Interviewer: What surface does this minibinder cover on its target, an alpha/beta hydrolase? Here are the sequences.

Target: MKLFIALDTNEYNLEKGVTPINLTWKHNGIKDWCSNAKFTRNDIVMGHSIGAAIALIVAEKNPPKELHLYSPSPIFTETVNLPGKNFLRLIGKKRRKEILPIPSVTCSVTVYVGELEHPAMKKTAEIIARKLHAKLVVISGKNHKNILEEIA

Starting binder: SSEEEIKELAEQVRILQKEFDAVMEIFDKLDEKGDGSVELQKVVKRLQKIQEKIMDADWALQKAKAQ

This is the structural model for those sequences.
Amino acid sequence: MKLFIALDTNEYNLEKGVTPINLTWKHNGIKDWCSNAKFTRNDIVMGHSIGAAIALIVAEKNPPKELHLYSPSPIFTETVNLPGKNFLRLIGKKRRKEILPIPSVTCSVTVYVGELEHPAMKKTAEIIARKLHAKLVVISGKNHKNILEEIA
Amino acid sequence: SSEEEIKELAEQVRILQKEFDAVMEIFDKLDEKGDGSVELQKVVKRLQKIQEKIMDADWALQKAKAQ
């Protein structure tokens, strides 16, 4: 199946045949977000922002067929300080206790980031891609919101 | 002067951080409820926008200091 993981997937214009995995602020903690992201080796998984980071965490123990990470959020120990002190506050007190290192995965991974995104987001994508030995795709003319116009 | 520009940018960052802190208190109370309300979603978007302004002003400040 083709799966798309993000916070508030209703805000995305998904193509036909793409099944949303909706993450919300009702989920208490990163582990709770992860427990709502279920996929298998036969799935092609796409994630945006927080959803990309959660998809990656889940993929360590439950690798999909393909993993596509669009503008992954810097919620890993290697990246969390890149956007400044306020980022930890934005993810909420409950979620800060569960920040972990970037996991190792055995599946195919591609990391995407918009050319027009903030340097902290581009650096996050670079660090994740390097650690995972994944392809990094910088999408010309795209920012954080419009990187998924064709998918969303 | 460049010193005046640095002071102005630093004050801008301070004012934006104060705004961020105030809205963050609202976020913490709404997030504690755990109901995922439309109000919480609006506050998250507001915080993200303030944070973008802080990052832009801080980057401009760093560039001004480097000159």

Designer: It covers a patch of helices and loops around target Trp25, Asn86, Arg89, Leu90 and His118. The binder's first helix brings Gln17, Phe20 and Asp21 to it, and the second brings Val44, Leu47 and Gln51, among others. All structures and binding changes here come from a prediction model, not from measurement.

Interviewer: Take L47M+M55F, in the second helix.

Designer: Predicted affinity is essentially unchanged, so the start remains the running best. Position 47 still rests against target Leu90, and 55 against target His118. Both seem to accept another greasy side chain.

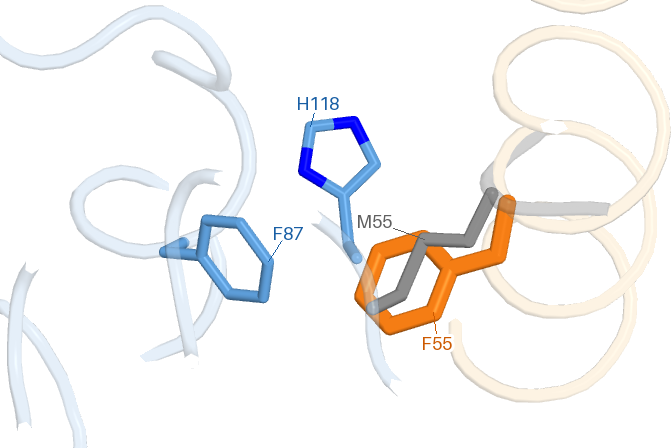
M55F near target Phe87 and His118, with the old binder overlaid on the new pose, the old side chain gray, the new orange and target residues blue. The close-ups each come from a single predicted structure, whose polar contacts are dashed; the text goes by what most predictions agree on, which may be fewer bonds.

Interviewer: And D28E+Q41A, one in each helix?

Designer: The pair is predicted to be tolerated, without gain, and is not kept. The longer acid at 28 grazes target Arg96 instead of Lys93, and neither residue at 41 makes lasting contact.

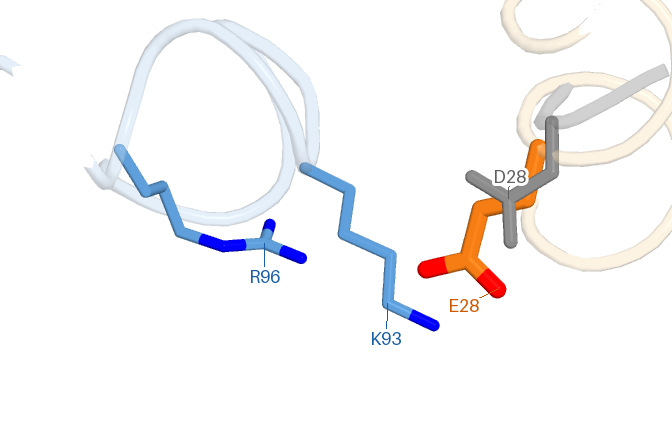
D28E near target Lys93 and Arg96.

Interviewer: What about Q48R+Q51N, in the second helix?

Designer: This candidate is expected to enhance affinity and becomes the running best. Gln48 only brushes target Leu90, whereas arginine's long stem lies against it. The shorter Asn51 keeps the hydrogen bond to target Asn86 but sheds some packing, and binder Asp31 loses its salt bridge to target Arg95. Better cover of Leu90 may help, though neither mutation is tested alone.

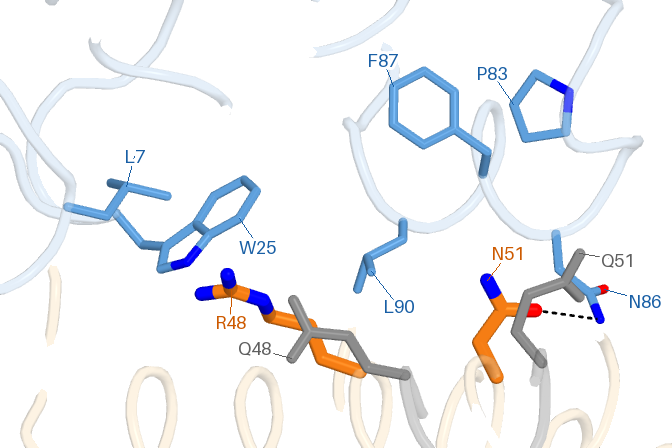
Q48R+Q51N near target Asn86, Phe87 and Leu90.

Interviewer: And R48G+N51D at those same positions?

Designer: Predicted affinity falls. Asp51 still hydrogen-bonds to target Asn86, but glycine has no side chain to reach target Leu90 and tends to destabilize helices. Either effect could contribute, as could the new charge at 51.

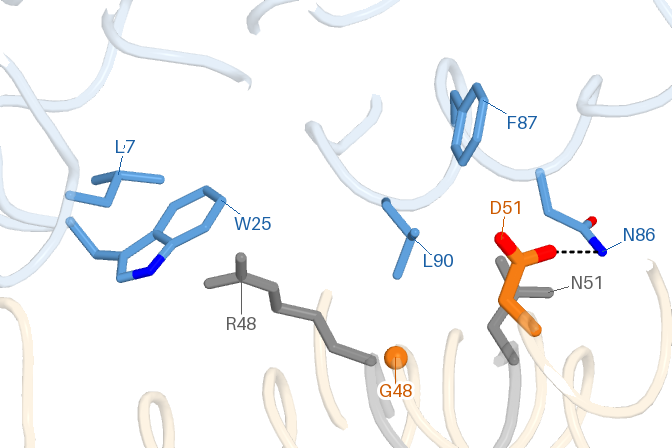
R48G+N51D near target Asn86 and Leu90.

Interviewer: How does M24E+R46K fare?

Designer: It is level with the running best by the score, and is set aside. In the first helix, Glu24 preserves methionine's packing with target Arg89 and adds salt bridges to Arg89 and Arg96. Position 46 stays off the interface. The cost of stripping water from charges may offset those bridges.

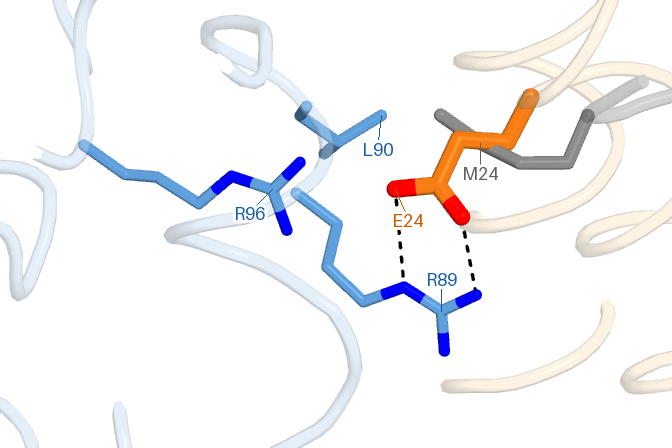
M24E near target Arg89 and Arg96.

Interviewer: Consider Q17L+F27I+E52D+M55L, across both helices.

Designer: That is a large predicted loss. Previously, Gln17 hydrogen-bonds to target Asn86, Phe27 skims target Arg89 and Leu90, Glu52 pairs with target Lys145, and Met55 meets target His118. Leucine cannot make Gln17's bond, but the model cannot place this candidate reliably, so the cause is unresolved.

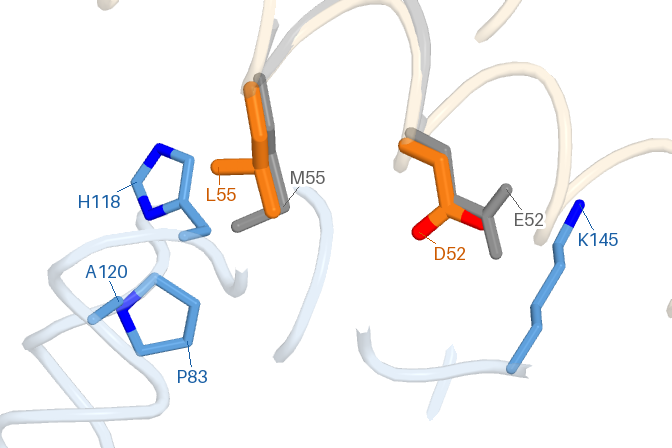
E52D+M55L, overlaid on the earlier pose, near target His118 and Lys145.

Interviewer: What about Q17K+G36R?

Designer: It is expected to reduce affinity. Arg36, in the binder's connecting loop, leans on target Lys26, which glycine hardly reaches, and hydrogen-bonds to target Asn28. Lys17, however, loses the bond to target Asn86, which may outweigh those additions.

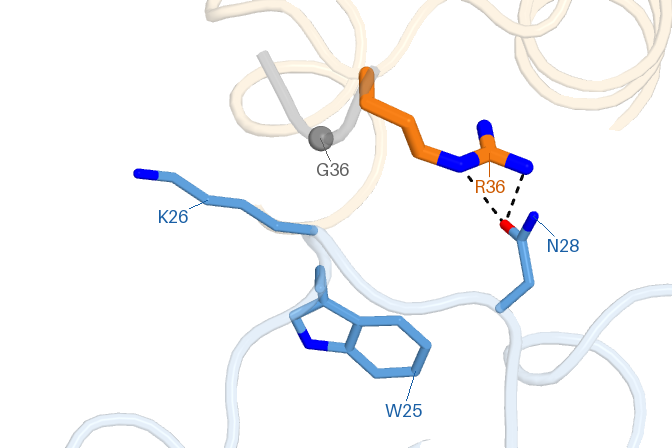
G36R near target Lys26 and Asn28.

Interviewer: And G36P+K45R+L47F+R48K, in the loop and second helix?

Designer: This set is predicted to be damaging. Phe47 reaches target Trp25 as well as Leu90, and Lys48 leaves Leu90 for Trp25 and salt bridges with target Asp8 and Glu11. Arg45 loses lysine's bridge to Glu11, and Pro36 makes no stable contact. Preserving charge does not necessarily preserve partners.

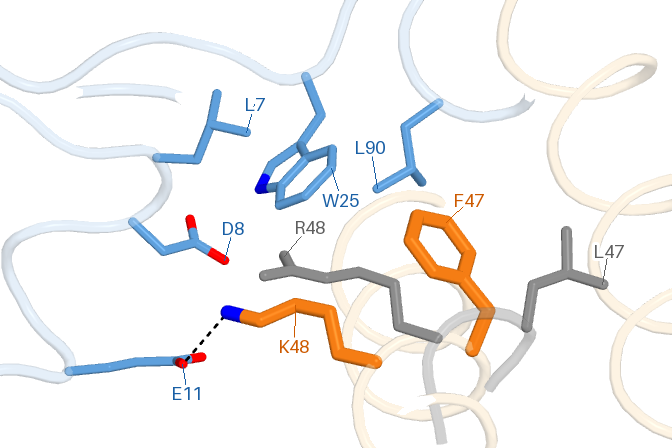
L47F+R48K near target Asp8, Glu11, Trp25 and Leu90.

Interviewer: How about M24E+R46K+K49R+Q62M?

Designer: Predicted affinity rises, giving a new running best. Glu24 again bridges to target Arg89 and Arg96, while 46 and 49 make no lasting contact. Late in the second helix, Met62 settles against target Pro119, a nonpolar ring that glutamine does not engage. Since M24E+R46K alone is neutral, the gain presumably needs one or both added mutations.

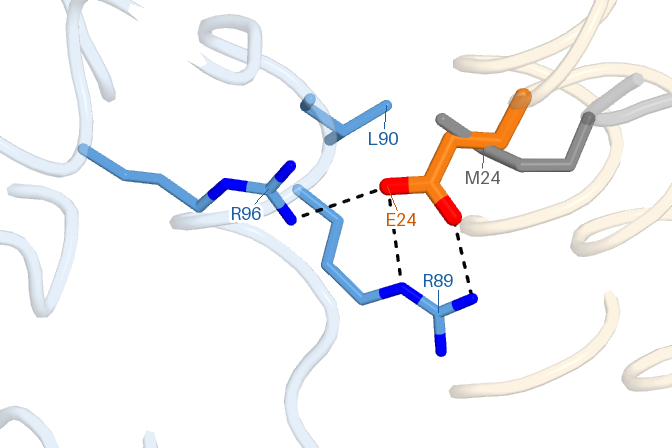
M24E near target Arg89 and Arg96.

Interviewer: Take R49F+N51R, in the second helix.

Designer: Predicted affinity falls sharply. Position 49 remains out of contact. Arg51 lies against target Phe87 and Leu90 but gives up asparagine's hydrogen bond to target Asn86, and binder Lys45 loses a bridge to target Asp8. A long, charged side chain probably suits 51 poorly.

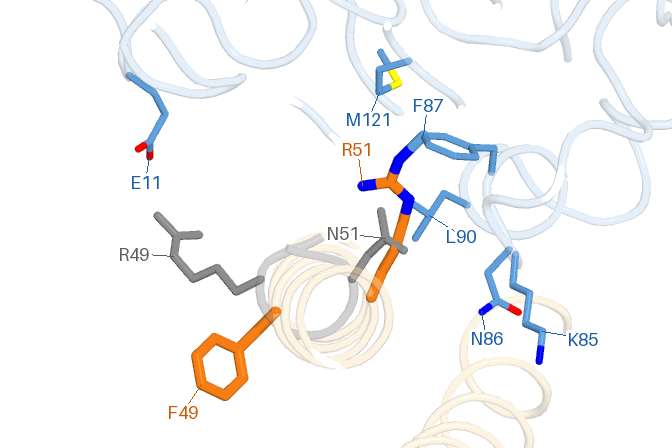
R49F+N51R near target Asn86, Phe87 and Leu90.

Interviewer: What does L40E+V44A do, early in that helix?

Designer: It is predicted to be advantageous and becomes the running best. Both positions touch target Trp25 before and after. Binder Gln41 gains a hydrogen bond to target Asp8, and binder Arg48 gains a bridge to Asp8 and packing with Leu90, although Met62 leaves target Pro119. The smaller alanine may let the helix settle differently, but Glu40 could matter too.

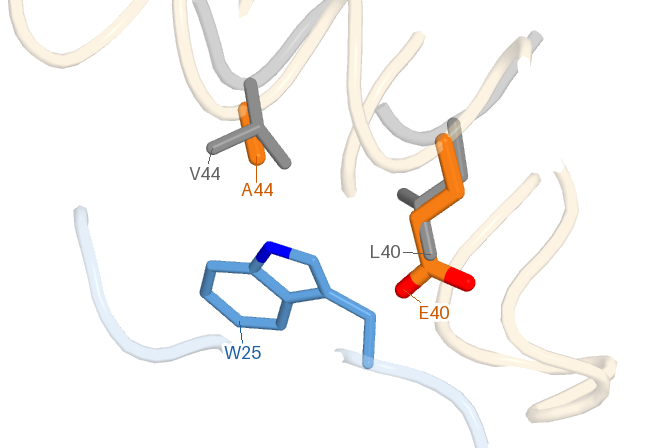
L40E+V44A beside target Trp25.

Interviewer: And Q17W+D31E+D35N+K45E?

Designer: The candidate is far inferior by the score. Trp17 touches target Asn86 without glutamine's hydrogen bond. Glu31 trades the bridge to target Arg95 for backbone bonds at Lys93 and Lys94, and Asn35 loses a faint touch on target Lys26. Glu45 replaces lysine's attraction to target Glu11 with a negative charge beside both Asp8 and Glu11, which probably repels.

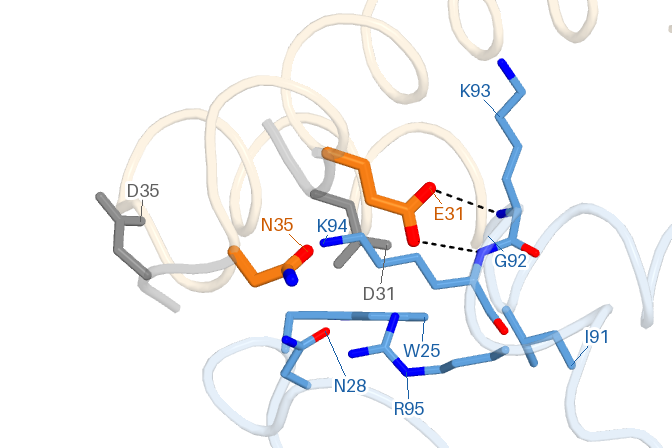
D31E+D35N near target Lys93, Lys94 and Arg95.

Interviewer: What about F20D+R48S+N51S+D58R, across both helices?

Designer: It is expected to reduce affinity greatly. The mutations remove Phe20's ring from target Asn86, Arg89 and Leu90, Arg48's bridge to target Asp8, and the side chains that hydrogen-bond to target Asn86 and His118. The resulting pose is too uncertain to apportion blame.

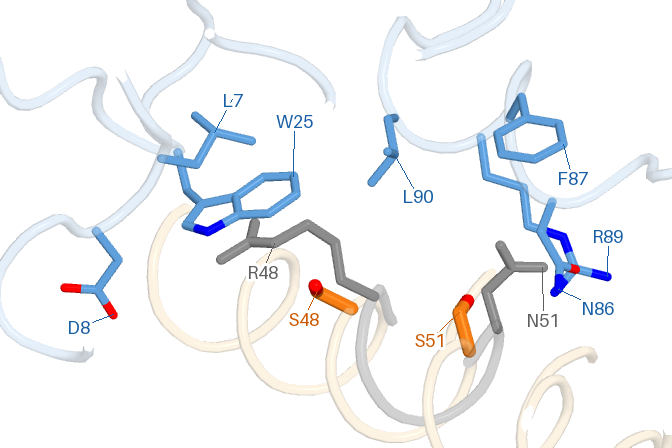
R48S+N51S near target Asp8, Asn86 and Leu90.

Interviewer: And E52Q+W59L, in the second helix?

Designer: That is a predicted gain, carried forward as the running best. Position 52 shifts from target Lys145 to His144. Leu59 keeps tryptophan's contact with target His118 but releases Pro119, which binder Met62 regains. Binder Phe27 also meets target Leu90. Less bulk at 59 may leave neighbors room, though the two mutations cannot be separated.

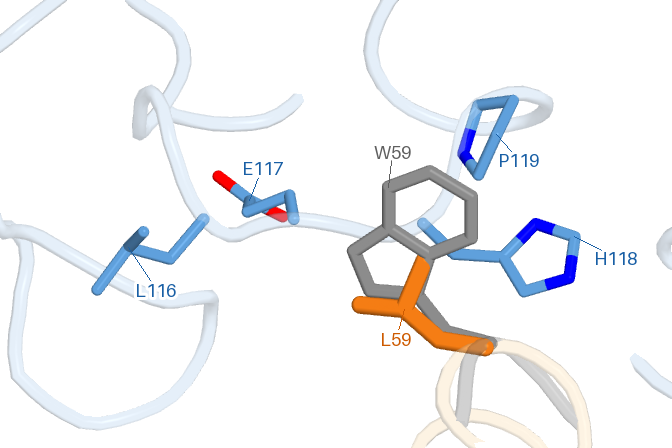
W59L near target His118 and Pro119.

Interviewer: How does F20A+G36F fare?

Designer: Predicted affinity falls steeply. Alanine at 20 touches only target Arg89, leaving Asn86 and Leu90, and binder Phe27 slips off target Leu90 and Ile91. In the loop, Phe36 meets target His27 where glycine skims Trp25 and Lys26. Lost nonpolar packing is a plausible cause, as is replacing a flexible glycine.

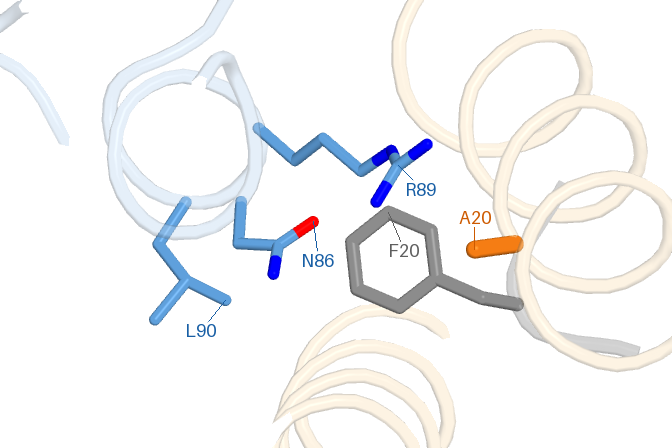
F20A near target Asn86, Arg89 and Leu90.

Interviewer: And F20L+D31A+E32F+A44T?

Designer: These are predicted to be severely damaging. Leucine replaces the ring over target Leu90, and Ala31 cannot bridge to target Arg95. Position 32, formerly grazing target Asn28, turns aromatic, and 44 grows beside target Trp25. No dependable pose emerges, so the new contacts are unknown.

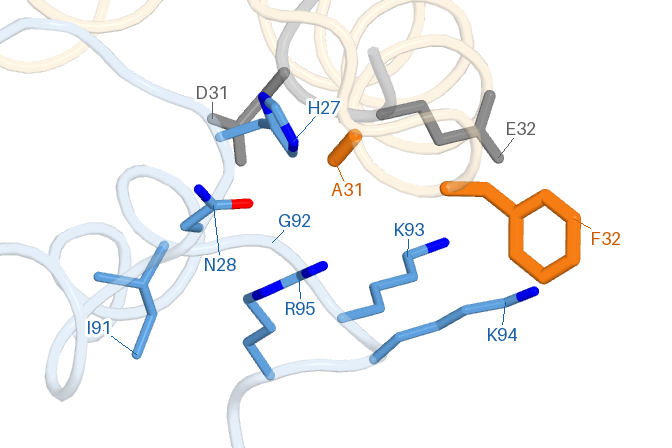
D31A+E32F near target Asn28 and Arg95.

Interviewer: Which design is best overall?

Designer: The one carrying M24E+L40E+V44A+R46K+Q48R+K49R+Q51N+E52Q+W59L+Q62M. It is far superior to the start by the score, with a confidently predicted interface, though real binding is unknown.

Its sequence: SSEEEIKELAEQVRILQKEFDAVEEIFDKLDEKGDGSVEEQKVAKKLRRINQKIMDADLALMKAKAQ

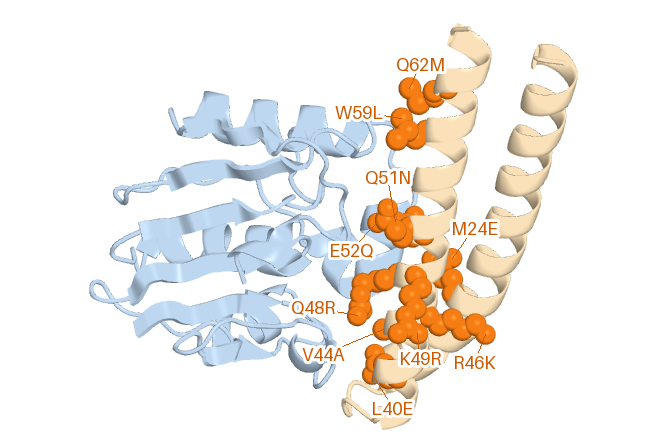
The whole final complex, with the target pale blue, the binder pale orange and side chains that differ from the start as orange spheres.

Interviewer: What does this target want from a binder?

Designer: The predictions favor nonpolar cover for target Leu90, from binder Phe20, Phe27, Leu47 and the stem of Arg48, with amides at binder 17 and 51 bonding to target Asn86. They favor acids at binder 21, 24 and 31 facing target Arg89 and Arg95, and bases at 45, 48 and 49 facing target Asp8 and Glu11. Small Ala44 and Glu40 suit target Trp25, while binder Met55, Asp58, Leu59 and Met62 line target His118 and Pro119.

The evidence comes from combined mutations, but the predictions argue against replacing binder Phe20, Gln17 or Gly36, shrinking Arg48, putting arginine at 51, or bringing an acid at 45 up to the target's own acids.